# A helical minibinder against a PemK/MazF family toxin

The target is a bacterial PemK/MazF family toxin from a type II toxin-antitoxin system. Its binding site is made mostly of loops, with a short helical turn and a few strand residues.

Target sequence: MGNPKPVRSEVWLIDFGIAAKVRPALVVSEPYGDEDRALIGVIPHTTSIRGSQYEIQIDLPFLKRKGAFLLQGFVTVPPPYFVKKLGMLSESQMKLIENGLKDWLRL

Starting binder, 87 residues: GEEEEEEEEEEILASFRADMLEARRILREILTNPNLSPEERREQLAEFEIRIERHIAGQAALVYPNSEEKRARFRARLRRVYKEIVQ

Predicted starting complex, target first:
């Protein structure tokens, strides 16, 4: 089985390591090349809503539980951690994520 | 070069050993938890093994993203550490 090739805007079930959880997460990074590290930037989905401005709530039919993409949970992971593609965000939904990242990181 | 790759391997091995100590604690909890049915325990053990292999594959990809041969050799090395600490 070859390594998955996740694309920006896709939501995957991702294993975040033996001491952590397996959960949905959104791919937000660009593809890397041969000179780059094999790391993919992702925003995890959480059902534990606290009301933060960095919790971006998006209704997605392929996620059974309501929740939010937690911008502050941004992390990079290698391709083998990707378990299963769940779906994709629309362009307008991605814009919400992108705007939140700009605000959080002052870009 | 090869010196940078060897240094990266050693850094990964060090953190991997710490991860395997935690994995050992998790495995012991699965094996000894009185609140799990036999079916639940079997399911958790199967998932644990899948996640260990996934962890090994991911760690090897960090060092050798472009060489399946080097990745496979490093996975074998990581698997030996897993067996030493967890099994």
């Amino acid at each position: 089985m070859g390594n998955p090739k996740p694309v920006r805007s896709e939501v995957w079930l991702i294993d975040f390591g033996i001491a952590a959880k397996v959960r949905p997460a959104l791919v937000v990074s660009e593809p890397y090349g041969d000179e780059d590290r094999a790391l993919i930037g992702v925003i995890p989905h959480t059902t534990s809503i606290r009301g933060s401005q960095y919790e971006i709530q998006i209704d997605l039919p392929f996620l059974k539980r309501k929740g939010a993409f937690l911008l502050q949970g941004f992390v990079t992971v290698p391709p083998p951690y990707f378990v299963k593609k769940l779906g994709m965000l629309s362009e307008s939904q991605m814009k919400l994520i992108e705007n939140g990242l700009k605000d959080w990181l002052r870009l | 070069g090869e010196e940078e790759e060897e240094e990266e391997e050693e850094e990964i091995l060090a953190s991997f050993r710490a991860d395997m100590l935690e994995a050992r604690r998790i495995l012991r909890e699965i094996l000894t938890n009185p609140n799990l049915s036999p079916e639940e325990r079997r399911e958790q053990l199967a998932e644990f093994e899948i996640r260990i292999e996934r962890h090994i594959a991911g760690q090897a990809a960090l060092v050798y993203p472009n060489s399946e041969e080097k990745r496979a050799r490093f996975r074998a090395r990581l698997r030996r550490v897993y067996k030493e600490i967890v099994q």

All structures and outcomes here are computed predictions, not measurements, and real binding may differ.

At one end of the site, target D15 lies beside a loop running from G17 to K21. Binder R51 and R54, on helix 2, form salt bridges with D15, while binder A23, I26, F48 and I52 surround the loop's I18. Further along helix 2, the binder meets the target's P78, P80, Y81 and L39. Binder P65 rests on target A38, and binder E8 pairs with target R37.

Each step changes the working design, meaning the best design so far.

## Helix 2 and the target's I18 loop

Step 1. The A57→I/L62→F variant is predicted to bind the target worse. Both larger side chains keep the old partners: binder I57 lies against target P80, and binder F62 against target L39 and P78. Binder H55 gains a backbone hydrogen bond with target Y81, so the contacts do not explain the loss. The starting sequence remains the working design.

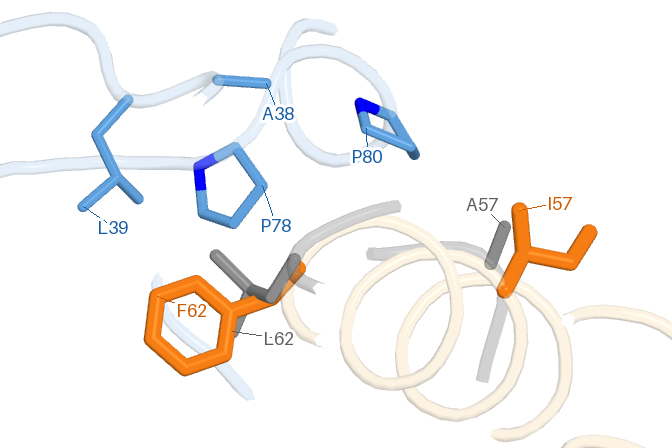
Binder A57→I/L62→F with target A38, L39, P78 and P80, showing old side chains in gray, new ones in orange and target residues in blue. In every panel, a dashed line is a polar contact in that particular model; the text counts only contacts that most of the models share.

Step 2. Once E22→Y/E47→L is introduced, the binder is expected to be neither tighter nor weaker. Tyrosine at 22, on helix 1, touches target A19 as glutamate does, and position 47 has no steady partner either way. Binder H55 trades its hydrogen bond to target Y81 for one to the I18 backbone, settling against G17 and I18. Neither change is kept.

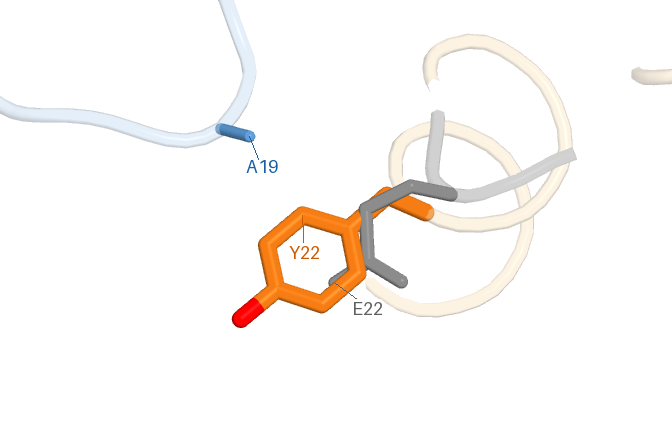
Binder E22→Y beside target A19.

Step 3. With I26→F/Q59→R, binding would probably be severely compromised. Binder I26 sits against target I18, which the bulkier phenylalanine only grazes. On helix 2, arginine loses the hydrogen bond from Q59 to target Y81. Binder R51 and H55 find new hydrogen bonds, apparently without compensating. Either change could be responsible, and both are dropped.

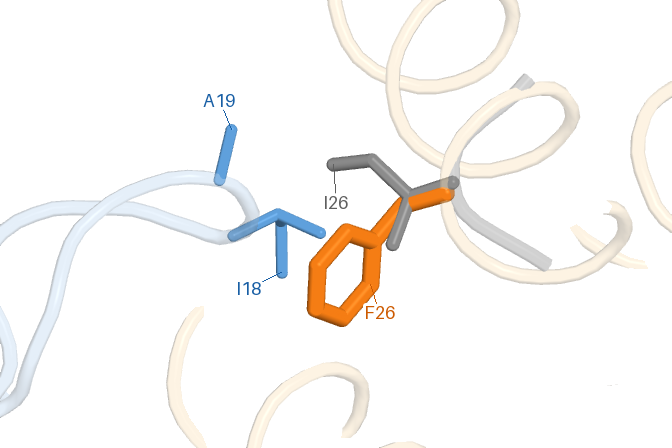
Binder I26→F with target I18 and A19.

Step 4. The interface for I26→L/R51→H/G58→L/Q59→P is likely far worse than that of the working design. The binder can no longer be placed reliably. In the working design, R51 pairs with target D15 and hydrogen bonds to the backbone of G17 and A20, a role that a short, mostly neutral histidine would struggle to fill. Proline may also disrupt helix 2, so the cause is not isolated.

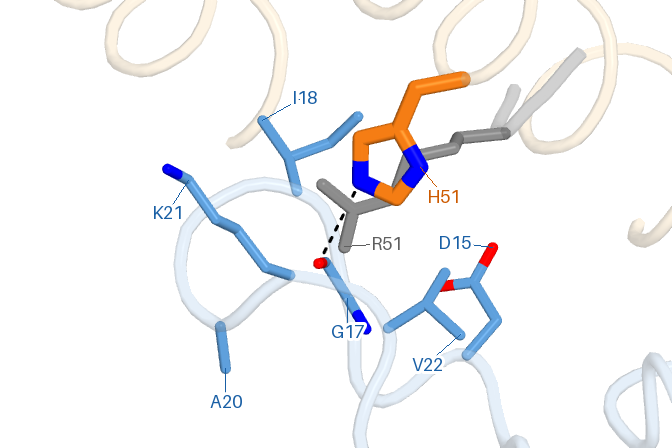
Binder R51→H with target D15, G17, I18 and A20.

Step 5. Relative to the working design, E22→Y/A23→Y/E47→V/R51→L sharply lowers predicted affinity. No dependable bound arrangement emerges. Leucine at 51 can supply neither the charge for target D15 nor the hydrogen bonds to the loop, and tyrosine at 23 may crowd target I18. E22→Y, tolerated in step 2, is a less likely cause.

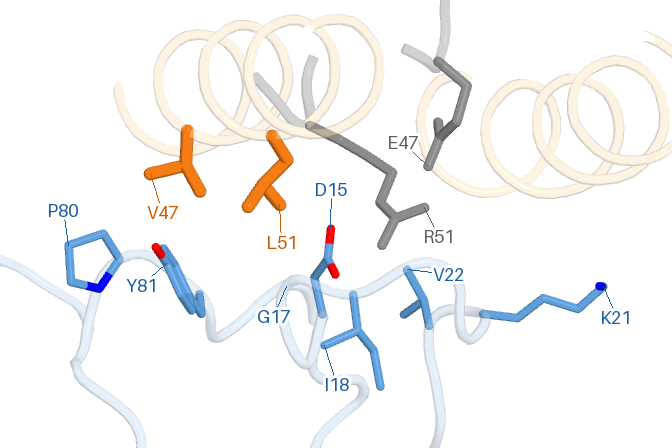
Binder E47→V/R51→L with target D15, G17, I18 and V22.

Step 6. The F48→L/R51→M variant is predicted to bind far worse, and its position on the target is uncertain. Methionine keeps much of arginine's length but has no charge for target D15, while leucine offers target I18 less surface than F48 does. Both losses may contribute.

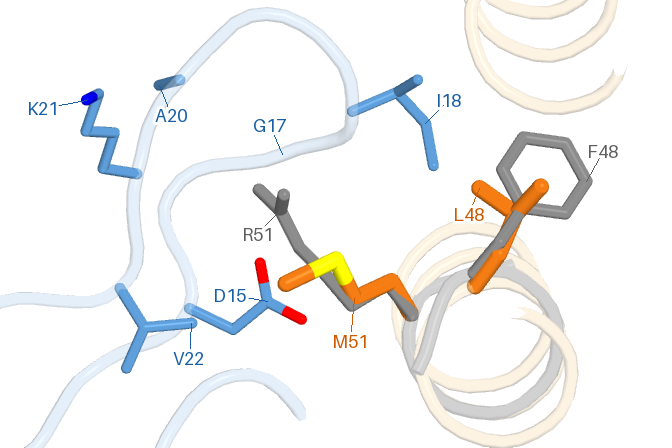
Binder F48→L/R51→M with target D15, I18 and V22.

## Around target P80 and Y81

Step 7. Once E22→D/G58→R is introduced, the binder is modelled as much weaker, with no settled placement. Binder G58 lies just at the surface of target P78, P80 and Y81, where there may be no room for arginine. The shorter aspartate at 22 could also lose touch with target A19.

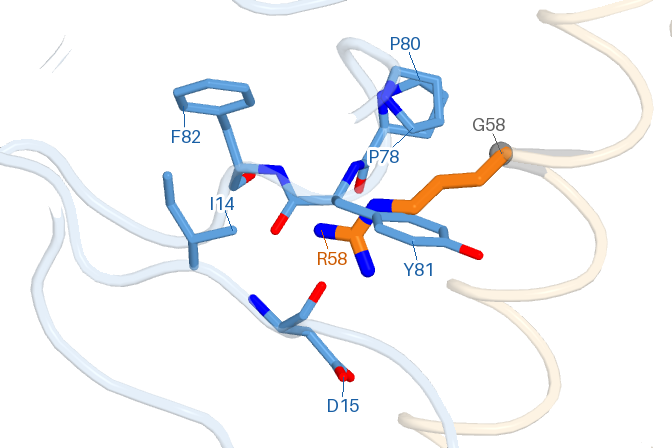
Binder G58→R, laid onto the working design's pose, with target P78, P80 and Y81.

Step 8. With G1→S/A61→E, binding would probably be improved. Glutamate keeps the contact that A61 makes with target P80 and reaches far enough to hydrogen bond with target N3. Binder H55 moves from target Y81 to G17 and I18, although the same shift brings no net gain in step 2. Position 1 has no steady contact, making E61 the likelier but unproven contributor. Both changes enter the working design.

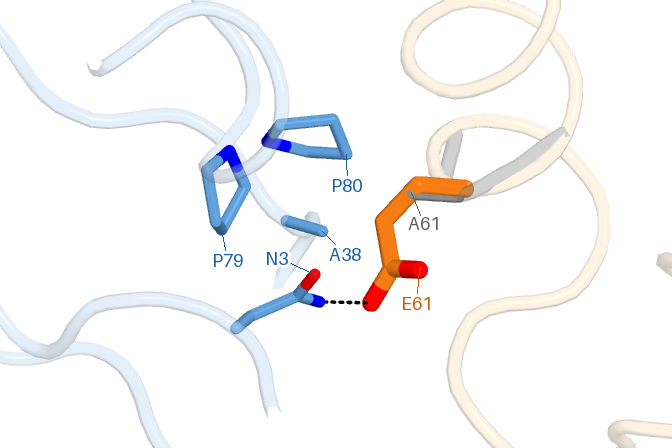
Binder A61→E with target N3, A38, P79 and P80.

Step 9. The interface for S1→G/E61→Y/E69→A/A76→P is likely worse than that of the working design. Tyrosine at 61 spreads over target N3, A38, P79 and P80 but gives up the hydrogen bond to N3. The other positions make no lasting contact, though a proline at 76 could destabilize helix 3. The loss cannot be assigned to the aromatic ring, and the set is discarded.

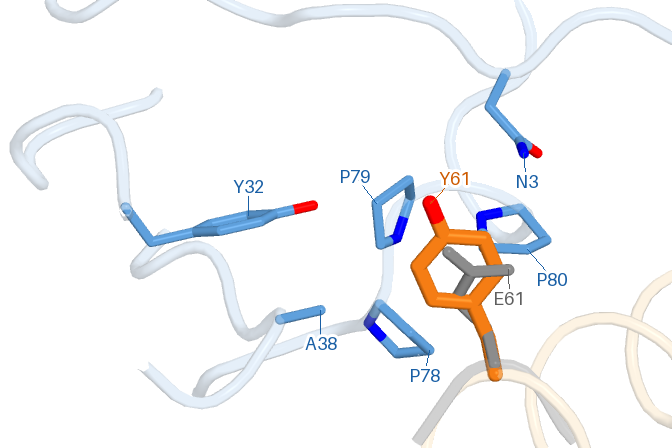
Binder E61→Y with target N3, A38, P79 and P80.

## Across the site from target I18 to L39

Step 10. Against the working design, A23→E/N66→D greatly lowers predicted affinity. The complex has no well-defined arrangement. Binder A23 is a small nonpolar neighbor of target I18, a setting that probably suits a carboxylate poorly. Binder N66 skims target D34, so aspartate there may add repulsion.

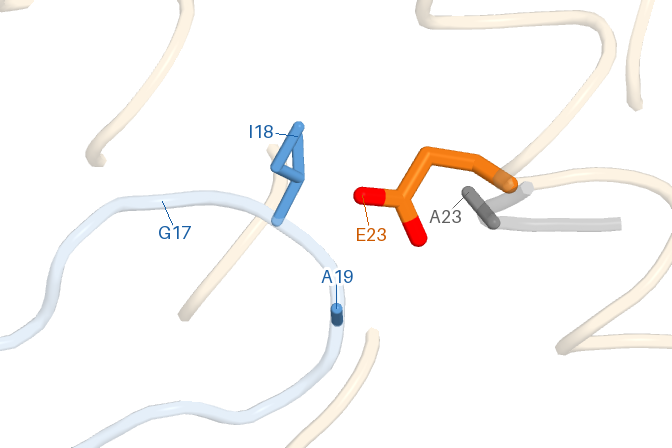
Binder A23→E with target G17, I18 and A19.

Step 11. The E22→K/H55→R variant is expected to bind worse. Binder H55 lies against target G17 and I18 and hydrogen bonds to the I18 backbone, whereas arginine bonds to target Y81 instead. Lysine at 22 nearly loses target A19, which binder I26 picks up, and binder R54 comes off Y81. A looser hold on the loop is a plausible cause.

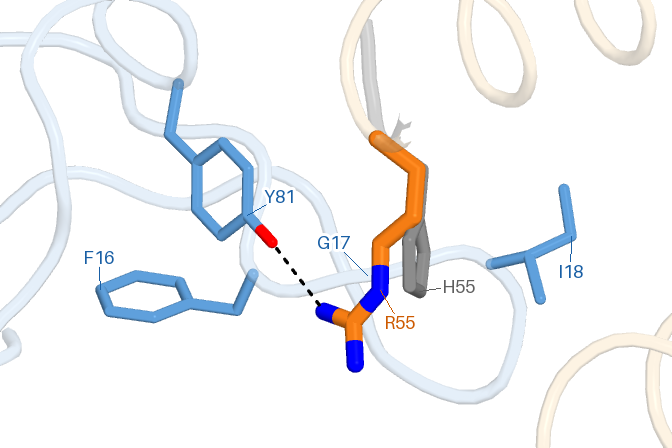
Binder H55→R with target G17, I18 and Y81.

Step 12. Once R54→I/H55→Y/E61→Y/L62→I is introduced, the binder is predicted to be weaker. Isoleucine at 54 still touches target D15 and Y81 but loses the salt bridge and V83. Binder Y55 covers target G17, I18 and Y81 without the backbone hydrogen bond, and binder Y61 exchanges target N3 for A38 and P79. Binder I62 loses target L39, and binder I26 loses target I18. The added nonpolar contact does not seem to repay these losses.

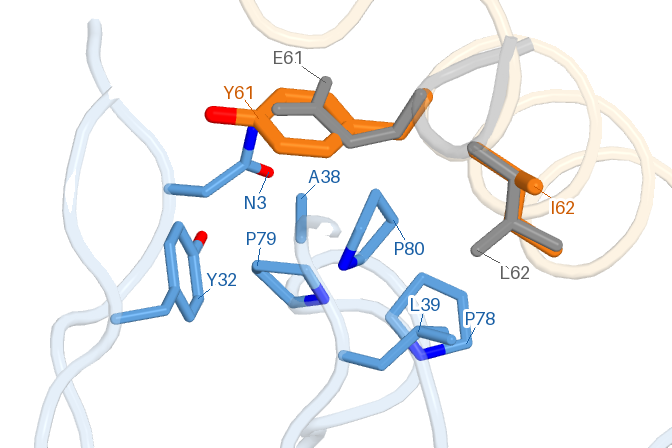
Binder E61→Y/L62→I with target A38, L39, P78, P79 and P80.

Step 13. With D19→L/I26→W/H55→L/G58→I, binding would probably be badly compromised. No reliable placement is found. Leucine at 55 cannot hydrogen bond to the target loop through its side chain, while tryptophan near target I18 and isoleucine near target P80 may be too bulky. Greater hydrophobicity alone does not appear to help.

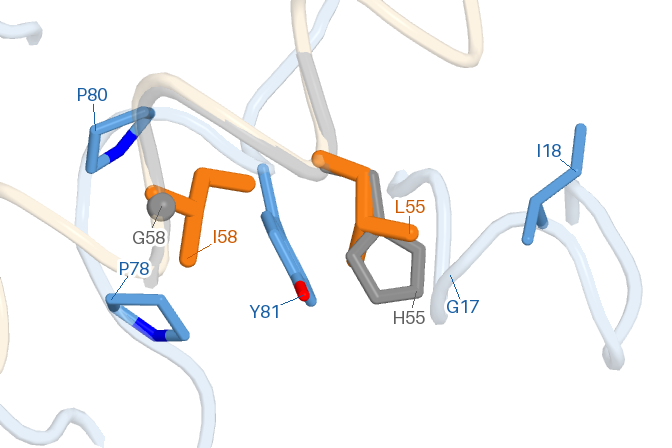
Binder H55→L/G58→I, laid onto the working design's pose, with target G17, I18, P80 and Y81.

Step 14. The interface for R54→M/E61→D is likely far worse than the working design's, and the bound geometry is unresolved. Methionine removes a salt bridge to target D15, and aspartate may be too short to reach target N3. Step 12 also gives up the bridge and the original side chain at 61, so the two effects remain entangled.

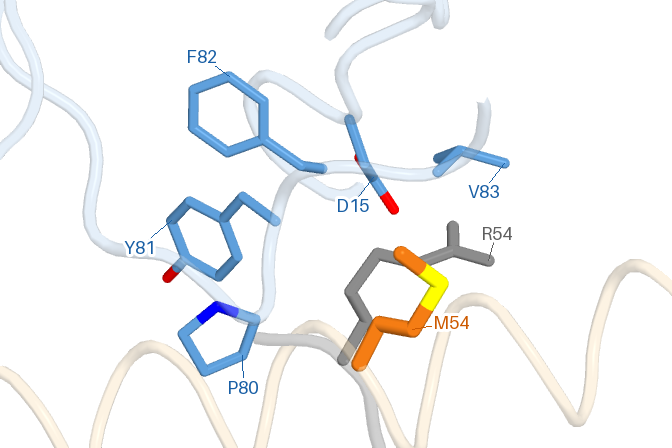
Binder R54→M with target D15, P80, Y81 and V83.

Step 15. With the working design as the baseline, F48→L/L62→H strongly lowers computed affinity. Binder L48 scarcely reaches target I18, and binder A23 and I26 lose it too. The more polar histidine at 62 keeps target L39 but loses P78. Gains elsewhere, including a salt bridge from binder E8 to target R37, apparently cannot offset the thinning of both hydrophobic patches.

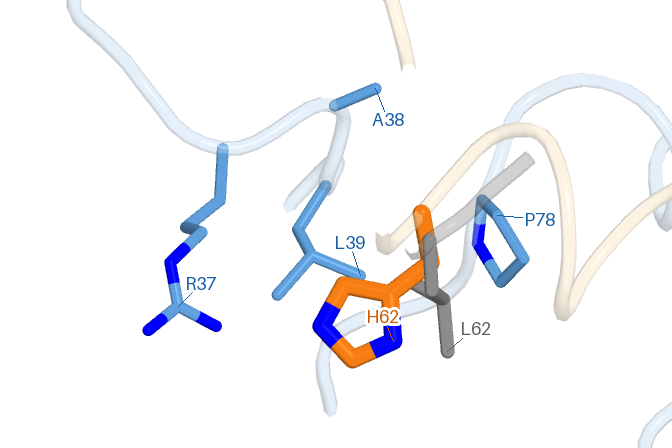
Binder L62→H with target R37, A38, L39 and P78.

Step 16. The M20→E/H55→K variant is predicted to bind far worse, with no clear docking position. A flexible lysine may not reproduce the fit of H55 against target G17 and I18. Binder M20 only brushes I18, but a charge there could disturb that nonpolar region or the binder's own fold. The working design is still that of step 8.

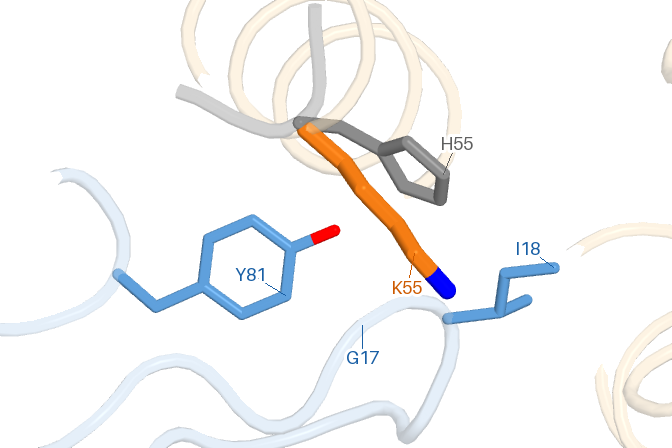
Binder H55→K with target G17, I18 and Y81.

## Target D15 and D34

Step 17. Once R51→K/I52→K/E61→F/N66→L is introduced, the binder is predicted to be tighter. Unlike the earlier replacements at 51, lysine carries a full positive charge. It keeps the salt bridge to target D15, the hydrogen bonds to the G17 and A20 backbone, and contact with I18. Binder K52 largely withdraws from target I18, and binder I26 shifts to target A19.

At the other end, binder F61 gives up target N3 and lies across A38, P79 and P80, a nonpolar surface suited to an aromatic ring. Tyrosine makes similar contacts in steps 9 and 12, so those losses may reflect its hydroxyl or the accompanying changes. Binder L66 now rests against target D34, and binder E8 and P65 regain target R37 and A38, respectively. No single change can take the credit, and all four are carried forward.

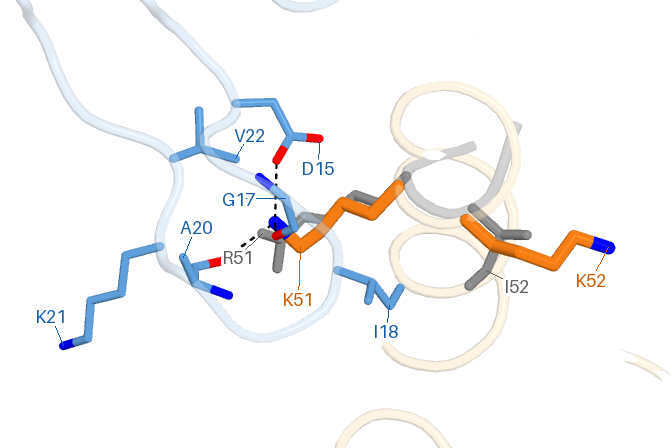
Binder R51→K/I52→K with target D15, G17, I18 and A20.

Step 18. With D19→S/K51→E, binding would probably be heavily compromised. Glutamate at 51 puts a negative charge next to target D15, and both the salt bridge and the backbone hydrogen bonds disappear. Serine at 19 loses only a marginal contact with target I18, so the charge reversal is the likelier cause.

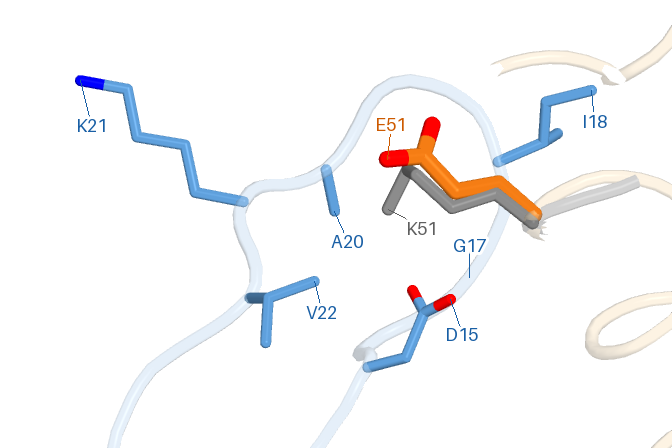
Binder K51→E with target D15, G17, I18 and A20.

Step 19. The interface for K51→E/R54→L is likely far worse than that of the working design. The binder has no trustworthy position on the target. Both positive partners of target D15 are gone and one is replaced by a like charge, which probably dismantles this anchor. Neither change is kept.

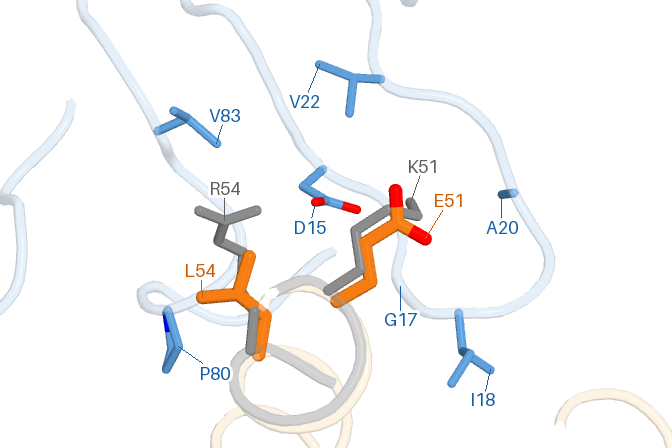
Binder K51→E/R54→L with target D15, I18, P80 and V83.

## The whole interface

The best design is that of step 17, which is predicted to bind far better than the start and differs from it by G1→S/R51→K/I52→K/A61→F/N66→L.

Final sequence: SEEEEEEEEEEILASFRADMLEARRILREILTNPNLSPEERREQLAEFEIKKERHIAGQAFLVYPLSEEKRARFRARLRRVYKEIVQ

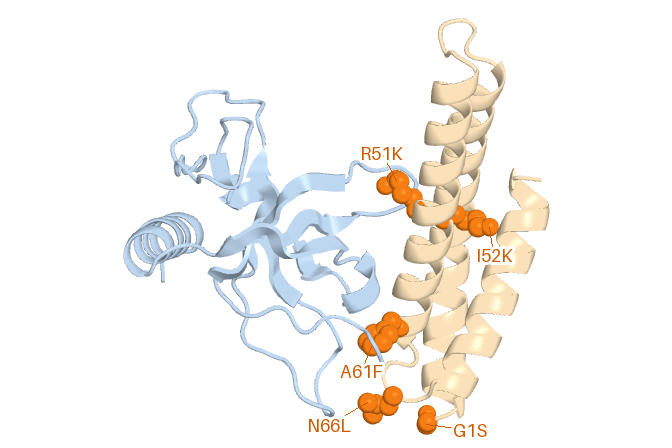
The final complex, with the target in pale blue, the binder in pale orange and side chains that differ from the start as orange spheres.

The predictions favor positive side chains facing target D15: lysine or arginine at binder 51, which also hydrogen bonds to the loop backbone, and arginine at 54. Around target I18 and A19 they favor a close nonpolar fit from binder A23, I26 and F48, with H55 bonding to the I18 backbone.

Along the target's prolines and Y81, the favored binder keeps small residues at 57 and 58, a hydrogen-bonding Q59 and a leucine at 62 that spans target L39 and P78. Position 61 can take glutamate reaching target N3 or, as in the best design, phenylalanine covering A38, P79 and P80. Binder E8, P65 and L66 hold the edge at target R37, A38 and D34.

Because every step combines changes, these preferences are inferences. The predictions argue against neutral or acidic replacements at binder 51, uncharged ones at 54, bulk at 23, 26 or 58, acidic side chains at 20 or 23, a smaller side chain at 48, and prolines within the helices.